# Shaping an antibody Fv against a Flavobacteriaceae glyoxalase

The binder covers a patch of a Flavobacteriaceae glyoxalase where a charged helix and loop run into strands bearing hydrophobic side chains. VL lies mainly over the helix and loop, while VH reaches across the strands.

Target sequence: MEENKPTFKSIRTFIGSGNFKISQAFYKDMGFEERIISEKMSLFIKGDISFYLQDYYLKEWLENTMVLLEVESAANFYQHLQELELDRKYENVKVIPVQQNDWGNECMLIDPSGVLWHFAEFK

Starting Fv: VH: QVQLVQSGSELKKPGASVKVSCKASEYNSRIVTINWVKQAPGQGFEWMGWIVVKIGYPTYAQGFTGRFVFSLDTSVSTAYLQISSLKAEDTATYYCANELKGISRYWGQGTTVTVSS VL: DVVMTQTPPSLPVNPGEPASISCRSSQSLLSRSGNNYLHWYLQKPGQSPQLLIYKNSERISGVPDRFSGSGSGTDFTLKISWVEAEDVGVYFCSQSFEQYETFGGGTKLEIK

Predicted complex (target, then binder):
């Protein structure tokens, strides 16, 4: 009998950028470690979480891209984002304060290219 | 260059409604957040809240959570402020502004709403 | 809420004289990264406000170098090295240290 079901090791999304250098700086300021793959692609890592950033822009793709990062506390993560001052350093970045929902709490961020991040604390 | 053009001034009676429009120029593909700001006659500025274009969900400052509604029509690059059940204290100039780096950076020309019996 | 207090409320000045406008906040506007999130606007008669100085130090393009900001933390000053007729209007400070802007009450600059 062949080997059974494959094991899963990770899943990584690809997100684009309108300005690759600005997005590289943004995600480093956000606290990710960068591993350069090529002139047009980097891997961003924090702990067990990683994603690819591409030097590739399609408006409808980026404007419809959303990422959810589960966090232990939405309030603490929001305070952390405020201390990073990302929405004061980058023109197109917006940080949205904590919203309380039936399922839990979240804050949000729009990155320099229009990608929406949810930072969610589930109940 | 962000240019915001607001609708014309309005004279209204108490209890009526008003809808102020705020149109972005066609070169303005970078609007992320529109702030609404009130300036009562002879007074300073009071932030009323914002609407984030990507989310379309408004946030209202305390004191503006009742009769005030922000909305968007992205097909015509226009934001709206609707005020219902107008009161005399609503007499003011209302501004929309494009927010950049945490401040109202580029302002519309203002829309004066006068509420008078 | 961060309360912004401006003084004086009215400032008559002869052309060519210096002017100073004070702005005090109820809490420090100095971030951990060393930025003072205090801004200055001018509203000329019949116009919407125009940003003059961002973060107390960054003069906006087209603003004459006779305008400067000083101070840090809770006490800030807008200085005009010499006043010209075109400077007439109401000056406002604002803060953006919090998630939303709050504004001072304004200082009306007038030519004597």
């Amino acid at each position: 009998m062949e080997e059974n079901k494959p094991t899963f090791k990770s899943i990584r999304t690809f997100i684009g950028s309108g300005n690759f250098k600005i997005s590289q700086a943004f995600y480093k300021d956000m606290g990710f470690e960068e591993r350069i793959i090529s002139e047009k692609m980097s891997l961003f890592i924090k702990g067990d979480i990683s994603f690819y950033l591409q030097d590739y822009y399609l408006k409808e793709w980026l404007e419809n891209t959303m990422v959810l990062l589960e966090v232990e506390s939405a309030a603490n993560f929001y305070q952390h984002l405020q201390e990073l001052e990302l929405d004061r350093k980058y023109e197109n970045v917006k940080v949205i304060p904590v919203q309380q929902n039936d399922w839990g709490n979240e804050c949000m961020l729009i990155d320099p290219s229009g990608v929406l991040w949810h930072f969610a604390e589930f109940k | 260059q962000v240019q915001l053009v607001q609708s014309g001034s309005e004279l209204k009676k108490p209890g009526a409604s008003v809808k102020v429009s705020c149109k972005a120029s066609e070169y303005n593909s970078r609007i992320v957040t529109i702030n609404w700001v009130k300036q009562a006659p002879g007074q300073g500025f009071e932030w009323m809240g914002w609407i984030v274009v990507k989310i379309g969900y408004p946030t209202y400052a305390q004191g503006f959570t009742g009769r005030f509604v922000f909305s968007l029509d992205t097909s015509v690059s226009t934001a709206y402020l609707q005020i219902s059940s107008l009161k005399a204290e609503d007499t003011a100039t209302y501004y929309c502004a494009n927010e950049l780096k945490g401040i109202s950076r580029y302002w519309g020309q203002g829309t004066t709403v006068t509420v008078s019996s | 809420d961060v309360v912004m207090t401006q003084t004086p409320p009215s400032l008559p000045v002869n052309p060519g004289e210096p002017a100073s406008i004070s702005c005090r906040s109820s809490q420090s506007l100095l971030s951990r990264s060393g930025n003072n999130y205090l801004h200055w606007y001018l509203q000329k008669p019949g116009q919407s406000p125009q940003l003059l100085i961002y973060k107390n130090s960054e003069r906006i393009s087209g603003v004459p170098d006779r305008f400067s900001g000083s101070g840090s933390g809770t006490d800030f000053t807008l200085k005009i090295s010499w006043v010209e007729a075109e400077d007439v209007g109401v000056y406002f400070c604002s803060q953006s240290f919090e998630q939303y802007e709050t504004f001072g009450g304004g200082t009306k600059l007038e030519i004597k």

Binder residues are labelled VH or VL and numbered sequentially along each chain. Each trial modifies the parent sequence, meaning the best design so far, and is compared with it. All structures and outcomes here are computed predictions of the interface, not measurements.

## Around target Lys94 and Glu85

The first trial is VH Thr33→Asp + VH Gly102→Val + VL Ser31→Asp. VH Thr33 rests against target Lys94, VH Gly102 grazes target Asp87 and Arg88, and VL Ser31 hydrogen-bonds to target Glu85. Predicted binding is greatly reduced, and the complex cannot be modelled reliably. An aspartate beside target Glu85 could be repelled, but the three effects cannot be separated.

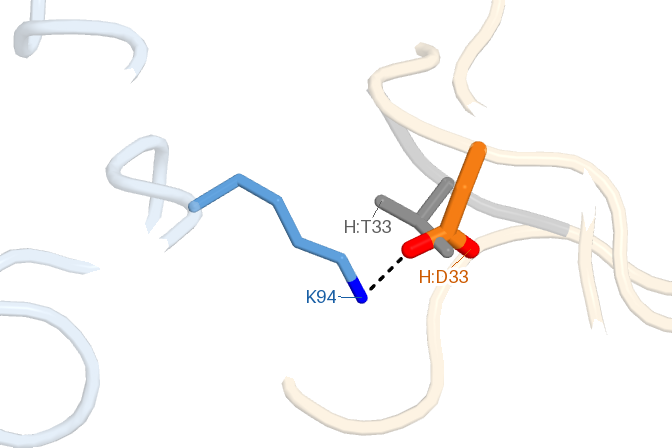
VH Thr33→Asp near target Lys94, with the old side chain gray, the new one orange and target residues blue. These views use one predicted model apiece and draw its polar contacts as dashes; a bond that most other predictions lack is treated as absent in the text.

Next comes VH Leu100→Ile + VH Ser104→Ile + VL Ser33→Arg. VH Leu100 contacts target Glu91, VH Ser104 has no lasting contact, and VL Ser33 hydrogen-bonds to target Glu85. The combination is expected to hurt. VH Ile100 keeps its partner, VH Ile104 finds none, and VL Arg33 bonds to the backbone of target Glu83 while lying along Leu84 and Glu85. Losses elsewhere may outweigh this: VH Val52 leaves target Lys94, and VL Asn35 releases target Glu85.

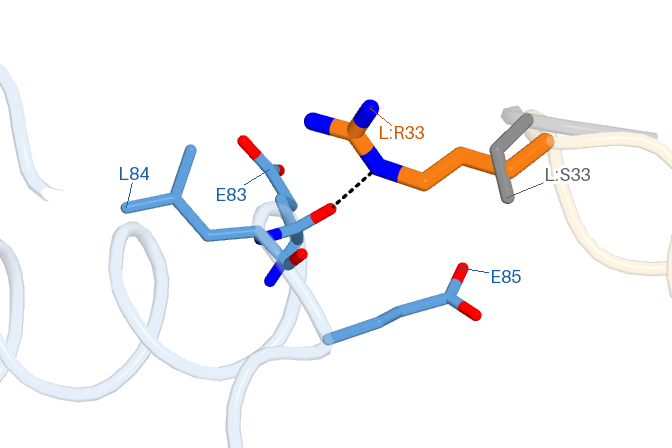
VL Ser33→Arg with target Glu83, Leu84 and Glu85.

In VH Trp50→Asp + VH Ile55→Leu + VH Gly102→Tyr, the tryptophan starts against target Lys94, the isoleucine against target Ile96 and Met108, and the glycine at the edge of target Asp87 and Arg88. Predicted binding is reduced. VH Asp50 forms a salt bridge with target Lys94, VH Leu55 keeps the hydrophobic contacts, and VH Tyr102 hydrogen-bonds to target Asp87. However, VL Ser31 and Asn35 lose their bonds to target Glu85, suggesting that the new contacts come at the expense of the VL fit.

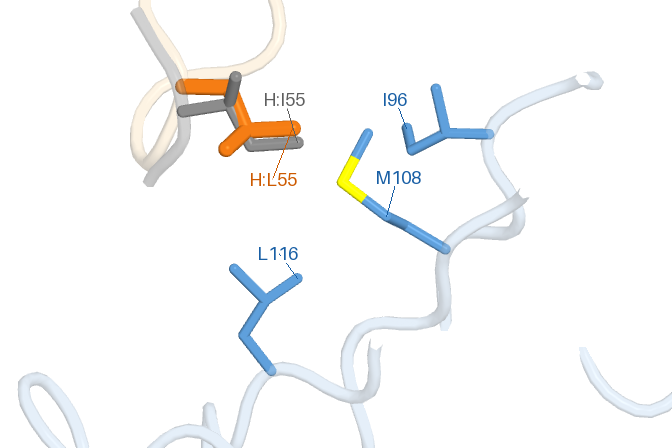
VH Ile55→Leu with target Ile96, Met108 and Leu116.

## The target's Glu83–Glu91 stretch

The next trial combines VH Leu100→Phe + VL Tyr37→Asp + VL Phe97→Leu. VH Leu100 touches target Glu91, and VL Phe97 only brushes target Arg88. VL Tyr37 hydrogen-bonds to target Glu85 and lies against both it and Arg88. Predicted binding falls sharply. VH Phe100 and VL Leu97 keep similar contacts, but VL Asp37 puts a negative charge near target Glu85, and VL Asn35 loses its bond there. Repulsion and the missing ring are plausible causes.

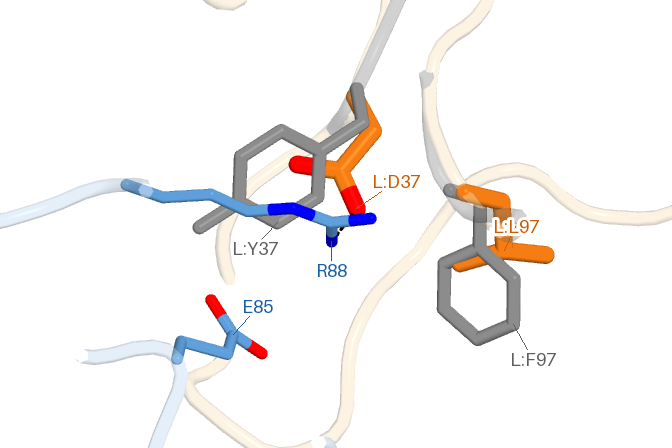
VL Tyr37→Asp + VL Phe97→Leu with target Glu85 and Arg88.

VL Arg32→Tyr + VL Tyr37→Ser + VL Ser96→Asn replaces an arginine that skims target Glu83 and Glu85, the tyrosine spanning target Glu85 and Arg88, and a serine whose backbone bonds to target Arg88. This set is expected to hurt badly, and it yields no dependable binding geometry. Serine is probably too short to do the tyrosine's job, though the other substitutions may contribute.

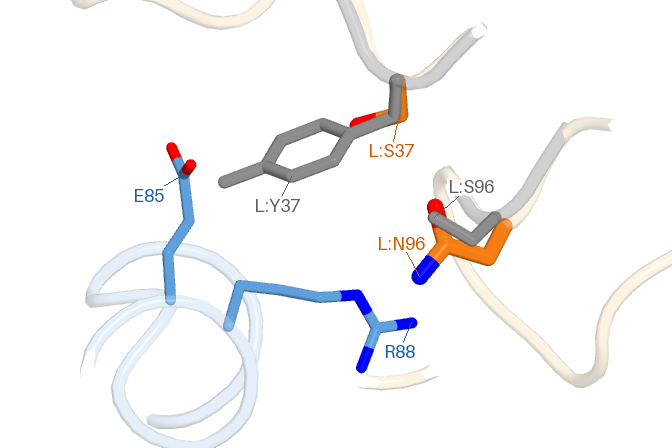
VL Tyr37→Ser + VL Ser96→Asn, laid onto the parent's pose, with target Glu85 and Arg88.

Another trial makes VH Lys101→Arg + VL Arg32→Lys + VL Phe97→Leu. VH Lys101 lies along target Arg88, Tyr90 and Glu91, while VL Arg32 and Phe97 make only the glancing contacts already described. Predicted binding is improved, and this becomes the parent sequence. VL Lys32 forms a salt bridge with target Glu83, VH Arg101 stays against target Arg88 and Glu91, and VL Leu97 remains peripheral. The new charge pair is an appealing explanation, but no substitution is tested alone.

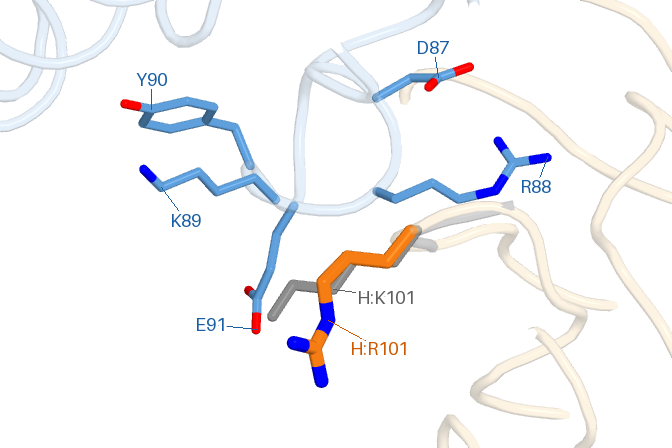
VH Lys101→Arg with target Asp87, Arg88, Lys89, Tyr90 and Glu91.

## CDR-H1 and the target's strands

VH Val32→Tyr + VH Thr33→Ser + VH Gly102→Glu alters the valine touching target Asn92 and Ile110, the threonine on target Lys94, and the glycine near target Asp87 and Arg88. The result is a large drop in predicted binding, with no trustworthy model of the complex. Crowding by the tyrosine or repulsion between the glutamate and target Asp87 could be responsible.

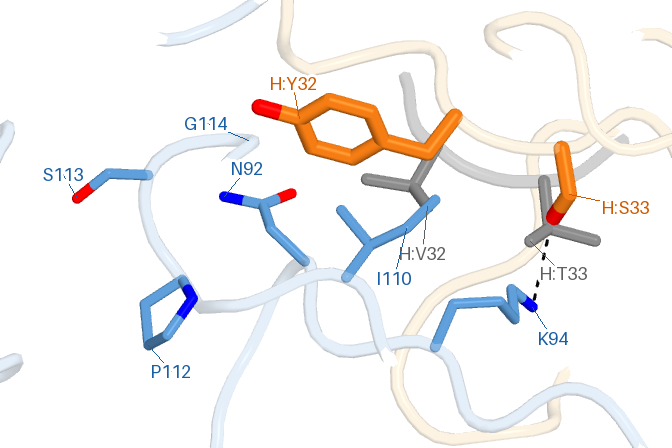
VH Val32→Tyr + VH Thr33→Ser with target Asn92, Lys94, Ile110, Pro112, Ser113 and Gly114.

VH Thr33→Ile, on its own, trades the hydroxyl of the residue against target Lys94 for more hydrocarbon. Predicted binding is greatly reduced. The isoleucine still touches that lysine, but VH Val52 loses contact with it and VH Ile55 leaves target Ile96. The position seems to need a close fit, with changes here unsettling neighbouring CDR-H2.

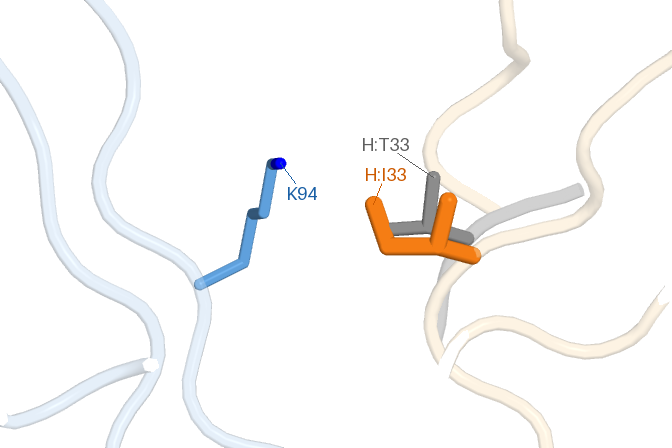
VH Thr33→Ile beside target Lys94.

The following trial is VH Arg30→Ser + VH Val32→Leu + VL Gln99→Leu. In the parent sequence, VH Arg30 bonds to the backbone of target Pro112, VH Val32 touches target Asn92 and Ile110, and VL Gln99 hydrogen-bonds to target Tyr78 and the Val95 backbone. Together they are expected to hurt greatly. VH Ser30 and VL Leu99 make only faint contacts, and VH Leu32 holds none steadily. Lost hydrogen bonds probably matter, since a leucine side chain cannot form glutamine's.

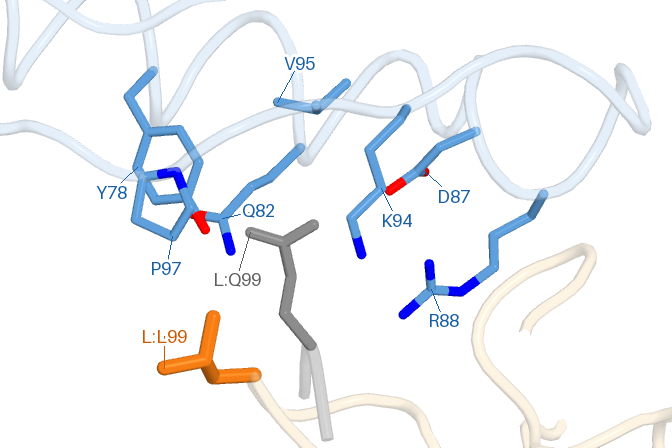
VL Gln99→Leu with target Tyr78, Gln82, Asp87, Arg88, Lys94, Val95 and Pro97.

## The VL loops over target Glu85 and Arg88

VL Tyr37→Gln swaps the ring lying against target Glu85 and Arg88 for a flexible amide. Predicted binding is reduced. The glutamine still hydrogen-bonds to target Glu85, but the ring's packing disappears, as does the bond from VL Asn35. Tyrosine apparently contributes shape as well as a hydrogen-bond donor.

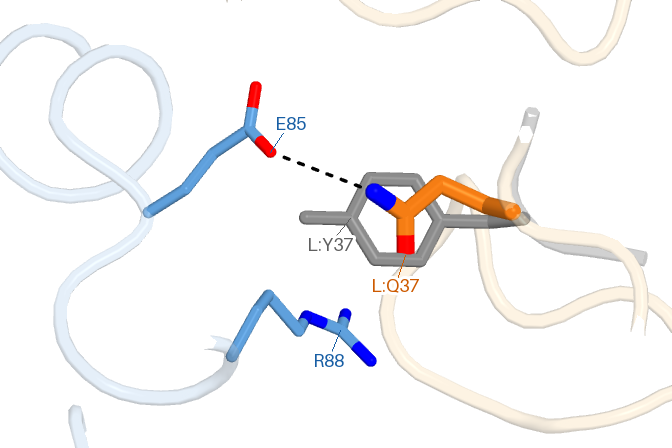
VL Tyr37→Gln with target Glu85 and Arg88.

VL Ser33→Arg is now tried alone, replacing a serine that hydrogen-bonds to target Glu85. It is expected to help, and it joins the parent sequence. The arginine bonds to the backbone of target Glu83 and Leu84 and lies along Leu84 and Glu85. A long, positive donor plausibly suits the carbonyls at this acidic helix end. The second trial's loss may therefore stem from the accompanying VH substitutions, although the parent also differs.

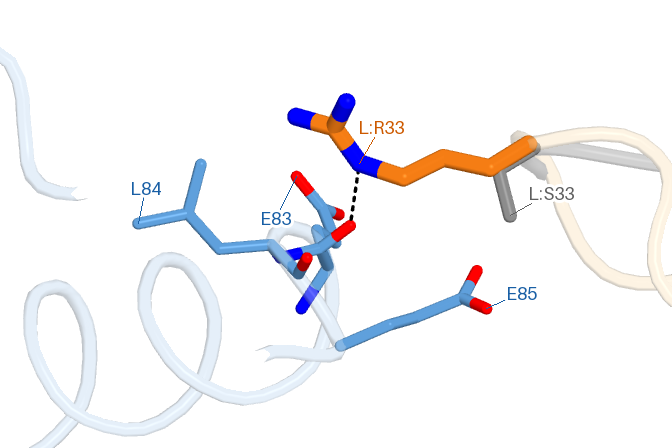
VL Ser33→Arg with target Glu83, Leu84 and Glu85.

In VH Leu100→Thr + VL Tyr54→Pro + VL Ser96→Tyr, the leucine starts on target Glu91, the framework tyrosine grazes target Arg88, and the serine bonds to that arginine through its backbone. Predicted binding declines. VL Tyr96 preserves the backbone bond, but neither VH Thr100 nor VL Pro54 holds a contact. VH Lys54 also exchanges its bonds to the target Glu63 and Gly114 backbone for a salt bridge with Glu63, which apparently does not make up for the losses.

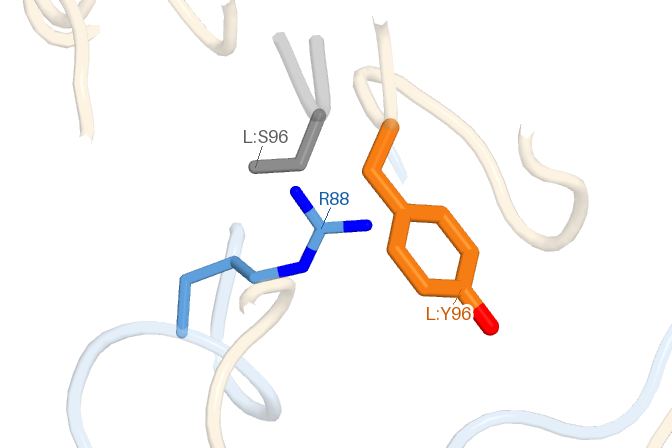
VL Ser96→Tyr beside target Arg88.

## CDR-H1 and CDR-L1

VH Thr33→Asp, by itself, places an acid where the threonine now only lightly touches target Lys94. Predicted binding drops steeply. A salt bridge with the lysine does form, but VH Val52 leaves that residue and VH Trp50 leaves target Pro97. As with isoleucine, CDR-H2 packing suffers. Because VH Glu99 already pairs with target Lys94, another acid may also gain little for the cost of shedding its water.

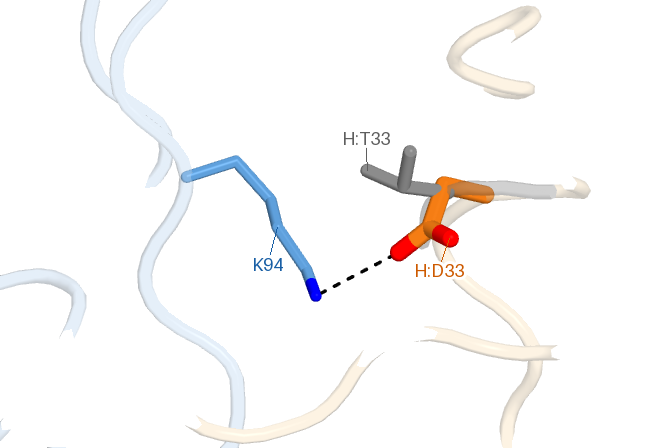
VH Thr33→Asp beside target Lys94.

VL Tyr37→Glu replaces the tyrosine that donates a hydrogen bond to target Glu85 and leans on Arg88. It is expected to hurt severely. The glutamate forms a salt bridge with target Arg88 but sits close to target Glu85, and the VL Asn35 bond is lost again. Since neutral glutamine cost less, repulsion probably adds to the loss of the ring.

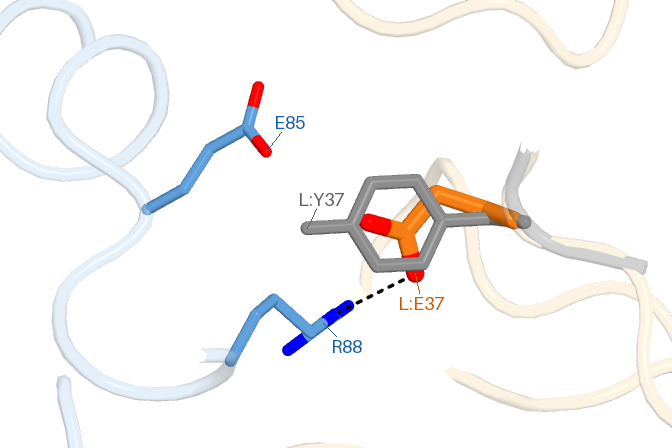
VL Tyr37→Glu with target Glu85 and Arg88.

VH Val32→Leu lengthens a side chain that now just skirts target Asn92, Lys94 and Ile110. Predicted binding is reduced. The leucine settles against target Asn92, while VH Leu100 loses target Glu91. Extra bulk may shift the neighbouring loop, though the contacts give no firm explanation.

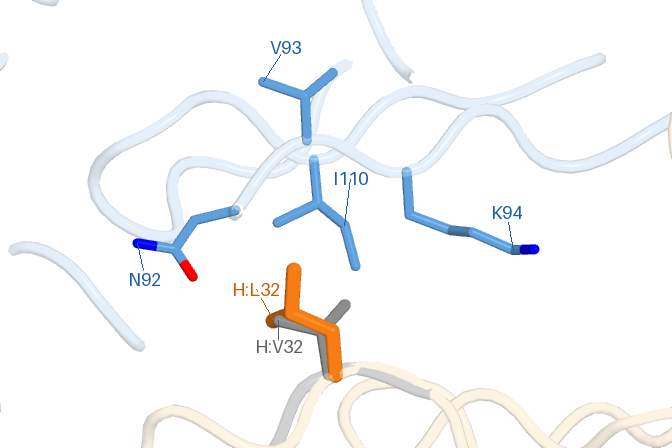
VH Val32→Leu with target Asn92, Val93, Lys94 and Ile110.

## What this surface asks of a binder

The best design carries VH Lys101→Arg + VL Arg32→Lys + VL Ser33→Arg + VL Phe97→Leu. Its interface is modelled with confidence, and predicted binding is improved over the start.

Final Fv: VH: QVQLVQSGSELKKPGASVKVSCKASEYNSRIVTINWVKQAPGQGFEWMGWIVVKIGYPTYAQGFTGRFVFSLDTSVSTAYLQISSLKAEDTATYYCANELRGISRYWGQGTTVTVSS VL: DVVMTQTPPSLPVNPGEPASISCRSSQSLLSKRGNNYLHWYLQKPGQSPQLLIYKNSERISGVPDRFSGSGSGTDFTLKISWVEAEDVGVYFCSQSLEQYETFGGGTKLEIK

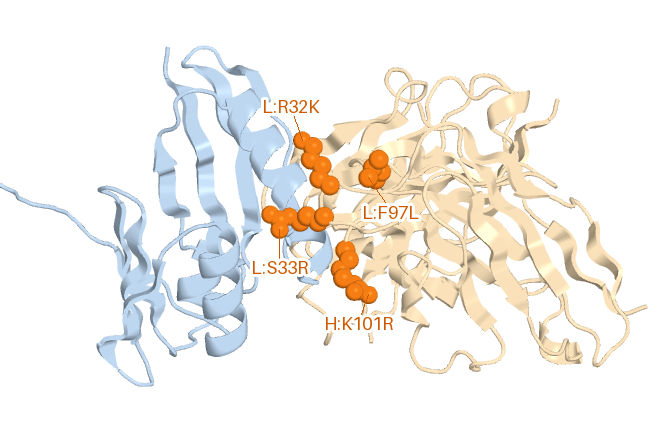
The final complex, with the target pale blue, the binder pale orange and side chains that differ from the start as orange spheres.

The predictions favor positive side chains and hydrogen-bond donors over target Glu83–Glu85: VL Lys32 and Arg33, supported by VL Ser31, Asn35 and especially the ring of Tyr37. Target Arg88 is held by the backbone of VL Ser96 and Glu98, while VL Gln99 supplies an amide for target Tyr78 and Val95.

In VH, the favored design pairs Glu99 with target Lys94, flanks that lysine with Trp50 and Val52, and keeps the compact Val32 and Thr33. VH Ile55 covers hydrophobic target Ile96, Met108 and Leu116, VH Lys54 bonds to target backbone, and VH Leu100 and Arg101 meet target Glu91.

The predictions discourage acids near target Glu85, removal of the VL Tyr37 ring, and added bulk at VH positions 32 and 33. They also warn against counting on a new salt bridge when it displaces the packing and hydrogen bonds around it.